An acidic surface wrapped around a nonpolar patch poses a double problem: a binder has to cover the hydrophobic side chains without stranding the neighbouring carboxylates away from water or polar partners. This largely helical site on acyl carrier protein from Campylobacter was such a surface, and the binder was a nanobody (VHH).

Target sequence: MEKILEIVSRISKISKKDLIAHADDPMQWSSFTHIEIIMALEEEFECVFDENEIIEMKTLNKIHHFVEKKIDQ

Starting nanobody: EVQLQASGGGLVQPGGSLRLSCAASGITLDFVLMSWYRQAPGKQREVVATIYLESITAYQDSVEGRFTISRDMAKNTVYLQMNSLKPEDTAVYFCNAIRSLGISVEYWGQGTQVTVSS

Residues are numbered sequentially along each chain, not by an antibody scheme. The target's F32, I35, M39, V48, I54 and I55 supplied the nonpolar surface, alongside the acids E42, E43, E46, D50 and E51. The starting nanobody, which served as the first lead, met this site with all three CDR loops and a little framework. All structures and binding effects described here were computed, and none was measured.

## Step 1: A58P

Proline replaced A58 in CDR2, which rested against the target's S31 and F32. Predicted affinity decreased, and the change was dropped. The variant could not be placed reliably, but the proline ring may have crowded this spot or strained the backbone.

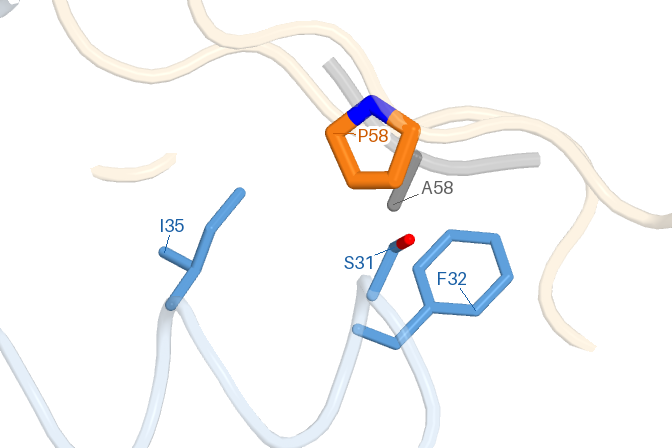
A58P beside target S31, F32 and I35, with the old side chain gray, the new one orange and target residues blue. Here and below, any dashes link polar atoms that lie close in one sampled model; the text follows the consensus of the predictions, so the two can differ.

## Step 2: S104H

In CDR3, S104 hydrogen-bonded to the target's E43 and was changed to histidine. This was predicted to be tolerated, though without a gain to carry forward. Histidine only grazed E43, suggesting that the serine's bond contributed little.

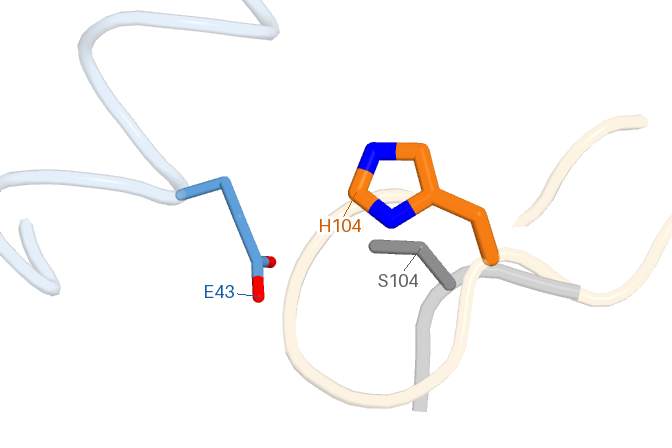
S104H next to target E43.

## Step 3: Y59F

Y59 of CDR2, at the fringe of the target's F32, lost its hydroxyl by becoming phenylalanine. Predicted affinity stayed level, and the current lead stood. The new ring was equally peripheral, so the hydroxyl probably had no role at the interface.

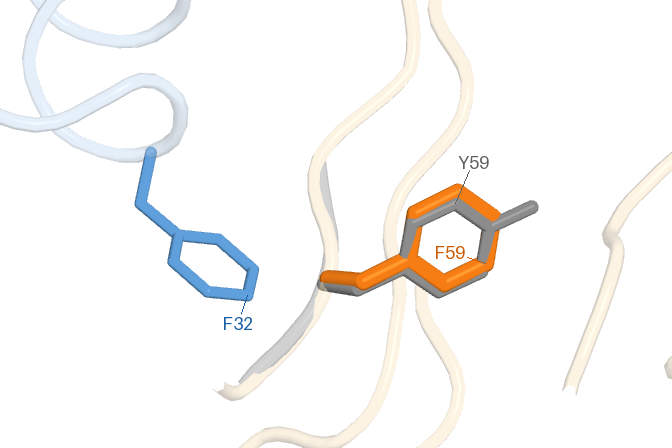
Y59F with target F32.

## Step 4: L53I

CDR2's L53, which lay against the target's E51, was exchanged for its isomer isoleucine. The variant was predicted to bind about as well as the current lead and was not kept. Isoleucine preserved the contact, apparently serving as an equivalent nonpolar group. Elsewhere, binder Y52 gained contact with target I35, and binder S104 lost its bond to target E43.

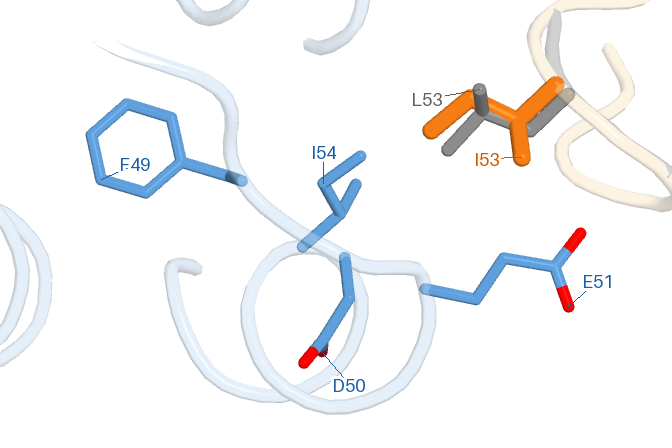
L53I among target F49, D50, E51 and I54.

## Step 5: Y52W

Tryptophan took the place of Y52, a CDR2 residue that nestled among the target's M39, E42 and I54 and hydrogen-bonded to E42. The nanobody was predicted to bind more weakly, so tyrosine stayed. No dependable binding geometry emerged. The larger indole plausibly fitted poorly, and it lacked a hydroxyl to offer the carboxylate.

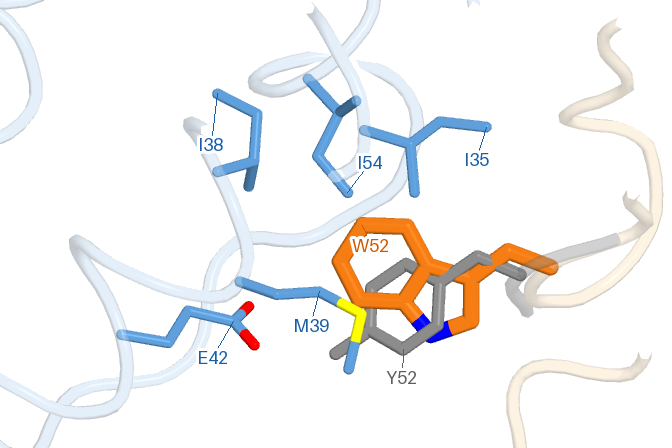
Y52W with target I35, I38, M39, E42 and I54.

## Step 6: F31V

F31 in CDR1 covered the target's V48 and was shortened to valine. Predicted affinity hardly moved, leaving the current lead in place. Valine made no lasting contact with the target. Binder Y52 traded packing against target E42 for I35, binder L33 left I35, and binder S100 lost its bond to E42. The phenyl ring therefore seemed dispensable.

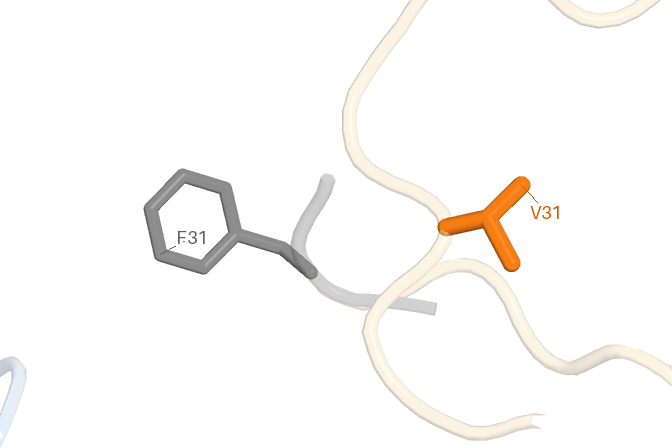
F31V, with the old binder laid onto the new pose and no target residue near enough to draw.

## Step 7: L101P

Proline was introduced at L101 of CDR3, which leaned on the target's E42 and V48. The change was predicted to be tolerated but was not adopted. Proline merely brushed target E42 and E43, and binder S104 lost its bond to E43. The contacts did not explain why these losses cost so little.

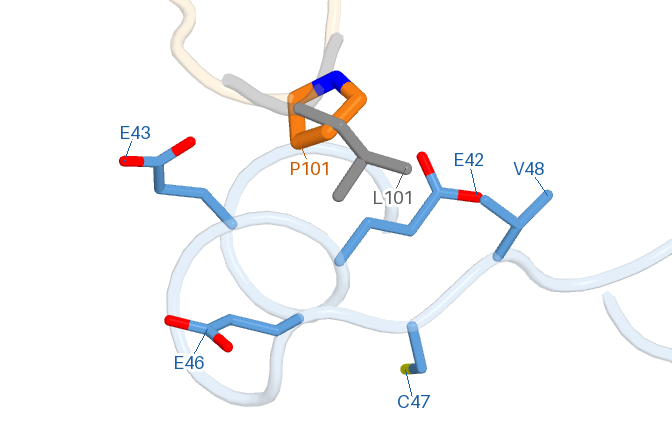
L101P near target E42, E43, E46, C47 and V48.

## Step 8: A58D

The binder's A58, tucked against target S31 and F32, became aspartate. This was predicted to be severely damaging, and alanine was retained. There was no trustworthy model of the new contacts. A larger, charged group pressed against a phenyl ring would likely suffer both crowding and the cost of shedding water.

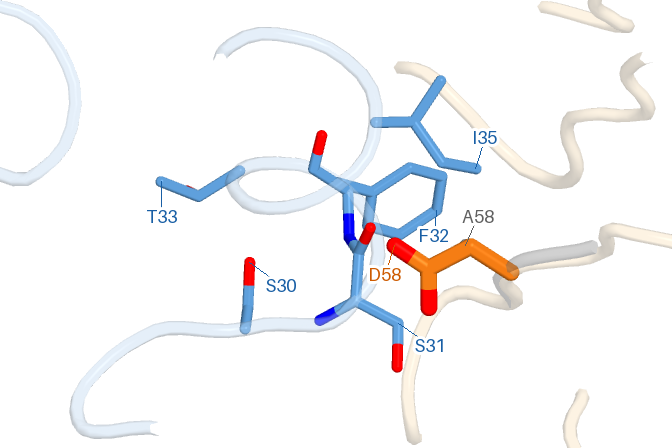
A58D laid onto the earlier design's pose, with target S30, S31, F32, T33 and I35.

## Step 9: L53N

Asparagine replaced the binder's L53, which packed alongside target E51. Predicted affinity decreased sharply, and the change was discarded. The variant's placement was uncertain. Since isoleucine had sufficed and the similarly sized asparagine had not, this position probably needed nonpolar character, even beside a glutamate, whose methylene groups offer a surface for packing.

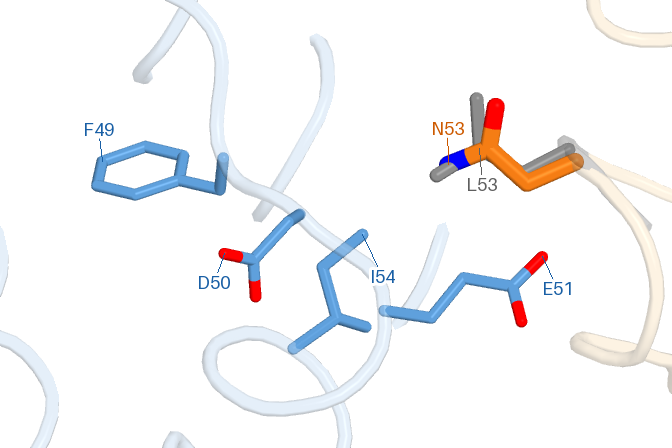
L53N laid onto the earlier design's pose, with target F49, D50, E51 and I54.

## Step 10: I56P

I56 of CDR2 sat among the target's I35, E51, I54 and I55 and was changed to proline. The variant was predicted to bind far worse and was set aside. It had no well-defined docking. Proline probably withdrew hydrophobic packing, and may have distorted the adjacent backbone that bonded to E51.

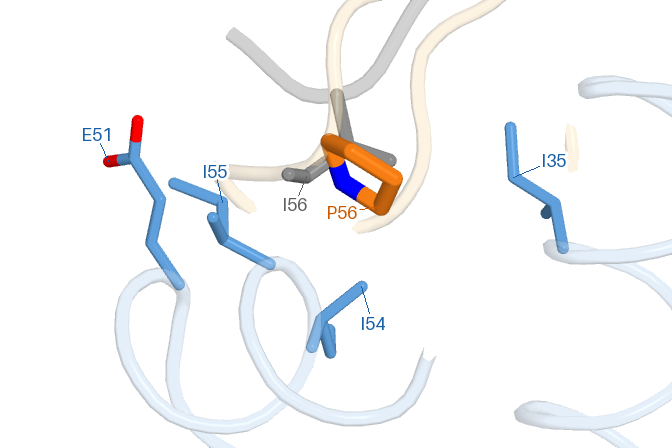
I56P with target I35, E51, I54 and I55.

## Step 11: I56Y

The same binder isoleucine, in its niche between target E51 and the target's isoleucines, became tyrosine. The change was predicted to be damaging, so I56 remained. New contacts could not be assigned with confidence. A long, flat ring with a polar tip likely suited this aliphatic niche less well than a compact, branched chain.

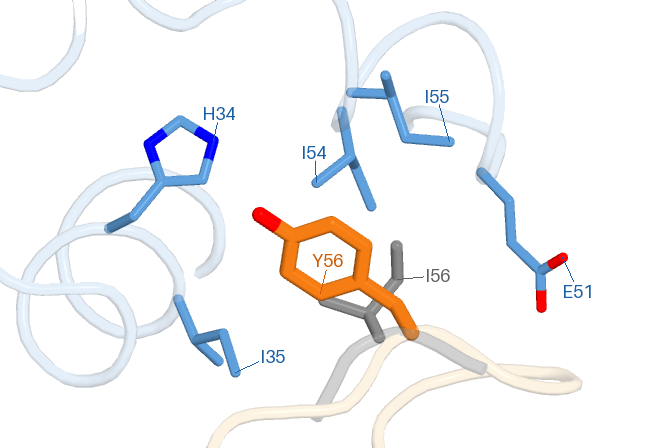
I56Y with target H34, I35, E51, I54 and I55.

## Step 12: S104A

Alanine removed the hydroxyl from binder S104, a hydrogen-bond partner of target E43. Predicted affinity was essentially unchanged, as was the current lead. Alanine made only glancing contact with E43. Together with the histidine result, this implied that the bond was expendable, perhaps because water could stand in for it.

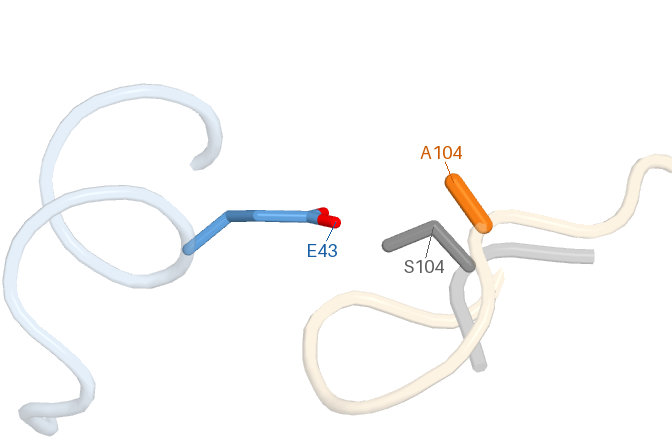
S104A beside target E43.

## Step 13: I98L

I98 in CDR3, only just within reach of the target's M39, was changed to leucine. The variant was predicted to bind neither better nor worse and was not taken forward. Leucine remained marginal to M39, which may explain the indifference, although binder S100 lost its hydrogen bond to target E42.

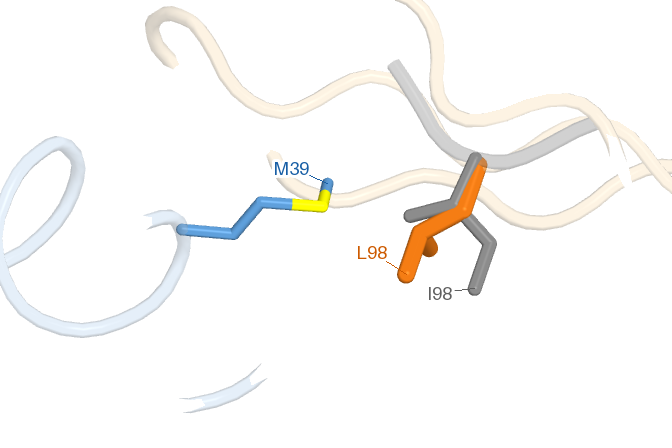
I98L near target M39.

## Step 14: E54S

Serine replaced E54 of CDR2, whose backbone hydrogen-bonded to the target's E51. This was predicted to be tolerated, and the current lead kept its glutamate. Serine retained the backbone bond and added a side-chain bond to E51. The main chain apparently did the useful work, since neither that addition nor the removal of a negative charge brought a clear gain.

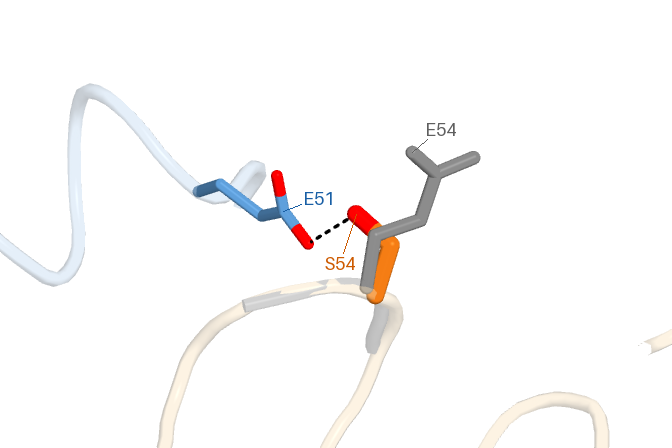
E54S with target E51.

## Step 15: A58L

Leucine was substituted for binder A58, whose methyl group met target S31 and F32. The nanobody was predicted to bind much more weakly, and the change was rejected. No reliable complex was obtained. With proline, aspartate and now a hydrophobic leucine all disfavoured, lack of room was the simplest common explanation.

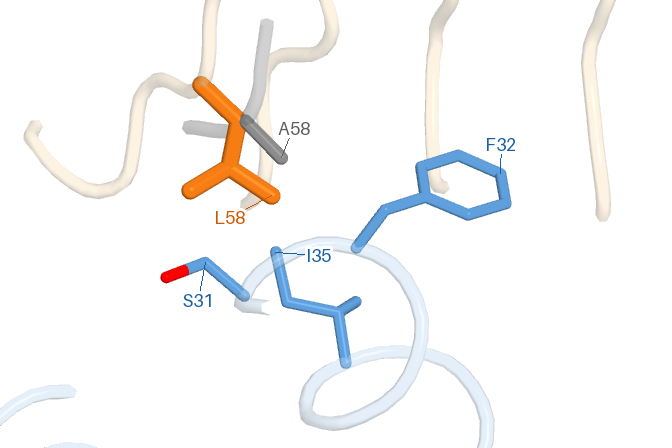
A58L beside target S31, F32 and I35.

## Step 16: F31R

The binder's F31, lying on target V48, was changed to arginine. Predicted affinity increased, and this variant became the current lead. R31 still packed against V48, but also formed a salt bridge with target E42 and a hydrogen bond to the backbone of target F49. Binder S104 lost its bond to target E43. Arginine probably suited this boundary between nonpolar and acidic surface because its aliphatic stem replaced the ring's packing, while its guanidinium reached partners that neither phenylalanine nor valine could engage.

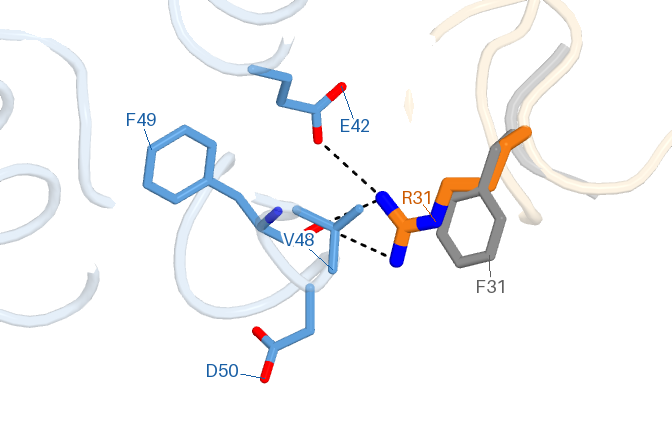
F31R with target E42, V48, F49 and D50.

## Step 17: S55T

On the lead carrying R31, threonine replaced S55 of CDR2, which bonded to target E51 through both backbone and side chain. Predicted affinity held steady, and serine was kept. Threonine preserved both bonds and added packing against E51, so the extra methyl group seemed to fit without contributing much.

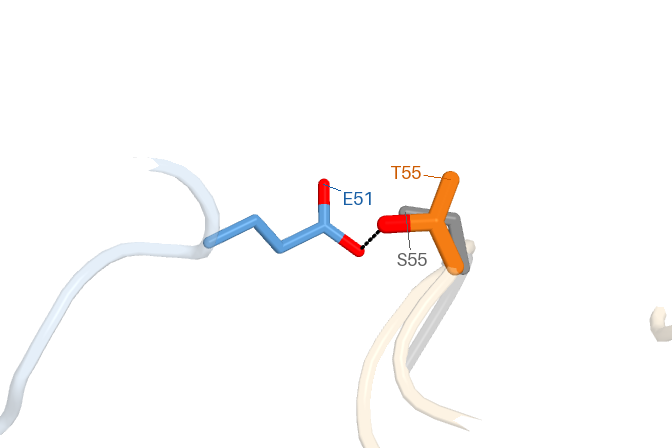
S55T next to target E51.

## Step 18: G102Q

G102 in CDR3, which scarcely reached the target's E43, became glutamine. The variant was predicted to bind far more tightly and took over as the current lead. Q102 hydrogen-bonded to E43 through its backbone. In this model the neighbouring binder residue I103 did likewise, and it lay against target M39, A40 and E43. Because the new bond at position 102 came from the main chain, replacing a flexible glycine may have settled the loop into a shape that presented its amides to the carboxylate. Whether glutamine in particular was needed was not tested.

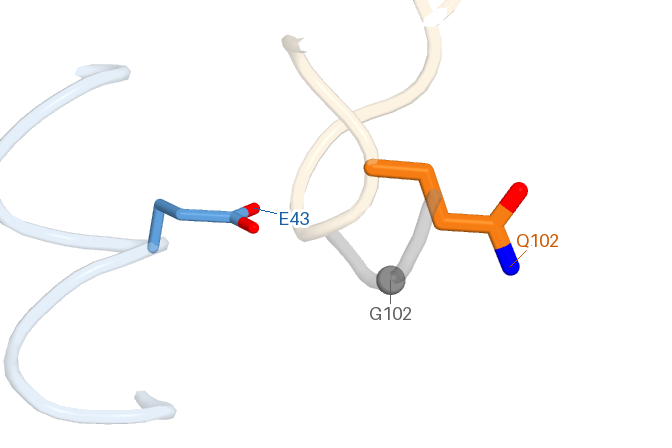
G102Q with target E43.

## The resulting design

The best design overall was F31R/G102Q, which was predicted to bind far better than the starting nanobody and had a confidently modelled interface.

Final sequence: EVQLQASGGGLVQPGGSLRLSCAASGITLDRVLMSWYRQAPGKQREVVATIYLESITAYQDSVEGRFTISRDMAKNTVYLQMNSLKPEDTAVYFCNAIRSLQISVEYWGQGTQVTVSS

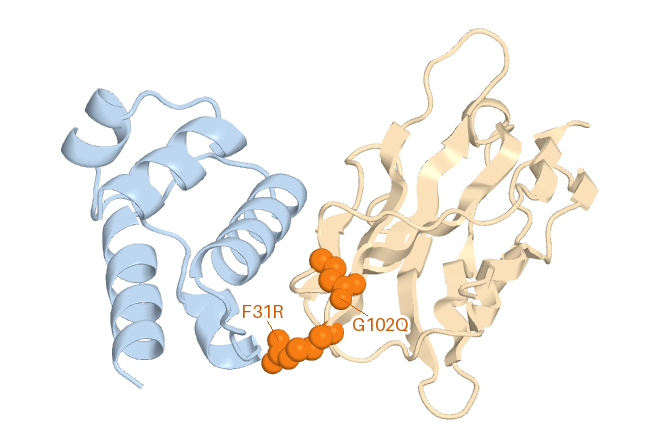
The whole final complex, with the target pale blue, the binder pale orange and the side chains of R31 and Q102 as orange spheres.

The predictions favoured a closely fitted CDR2 core. On the binder, that meant tyrosine at 52 to pack and bond to target E42, an aliphatic residue at 53, isoleucine at 56 among the target's isoleucines, and a small alanine at 58 against target F32. Around this core they favoured partners for the target's glutamates: arginine at binder position 31 for E42, the backbone of binder positions 54 and 55 for E51, and the CDR3 backbone, with glutamine rather than glycine at 102, for E43.

Binder positions 54, 55, 59, 98, 101 and 104 accepted the changes tried, and gaining or losing a lone side-chain hydrogen bond made little predicted difference. What the predictions disfavoured was disturbing the core: a bulkier ring at 52 or 56, proline at 56 or 58, a polar amide at 53, or added size or charge at 58.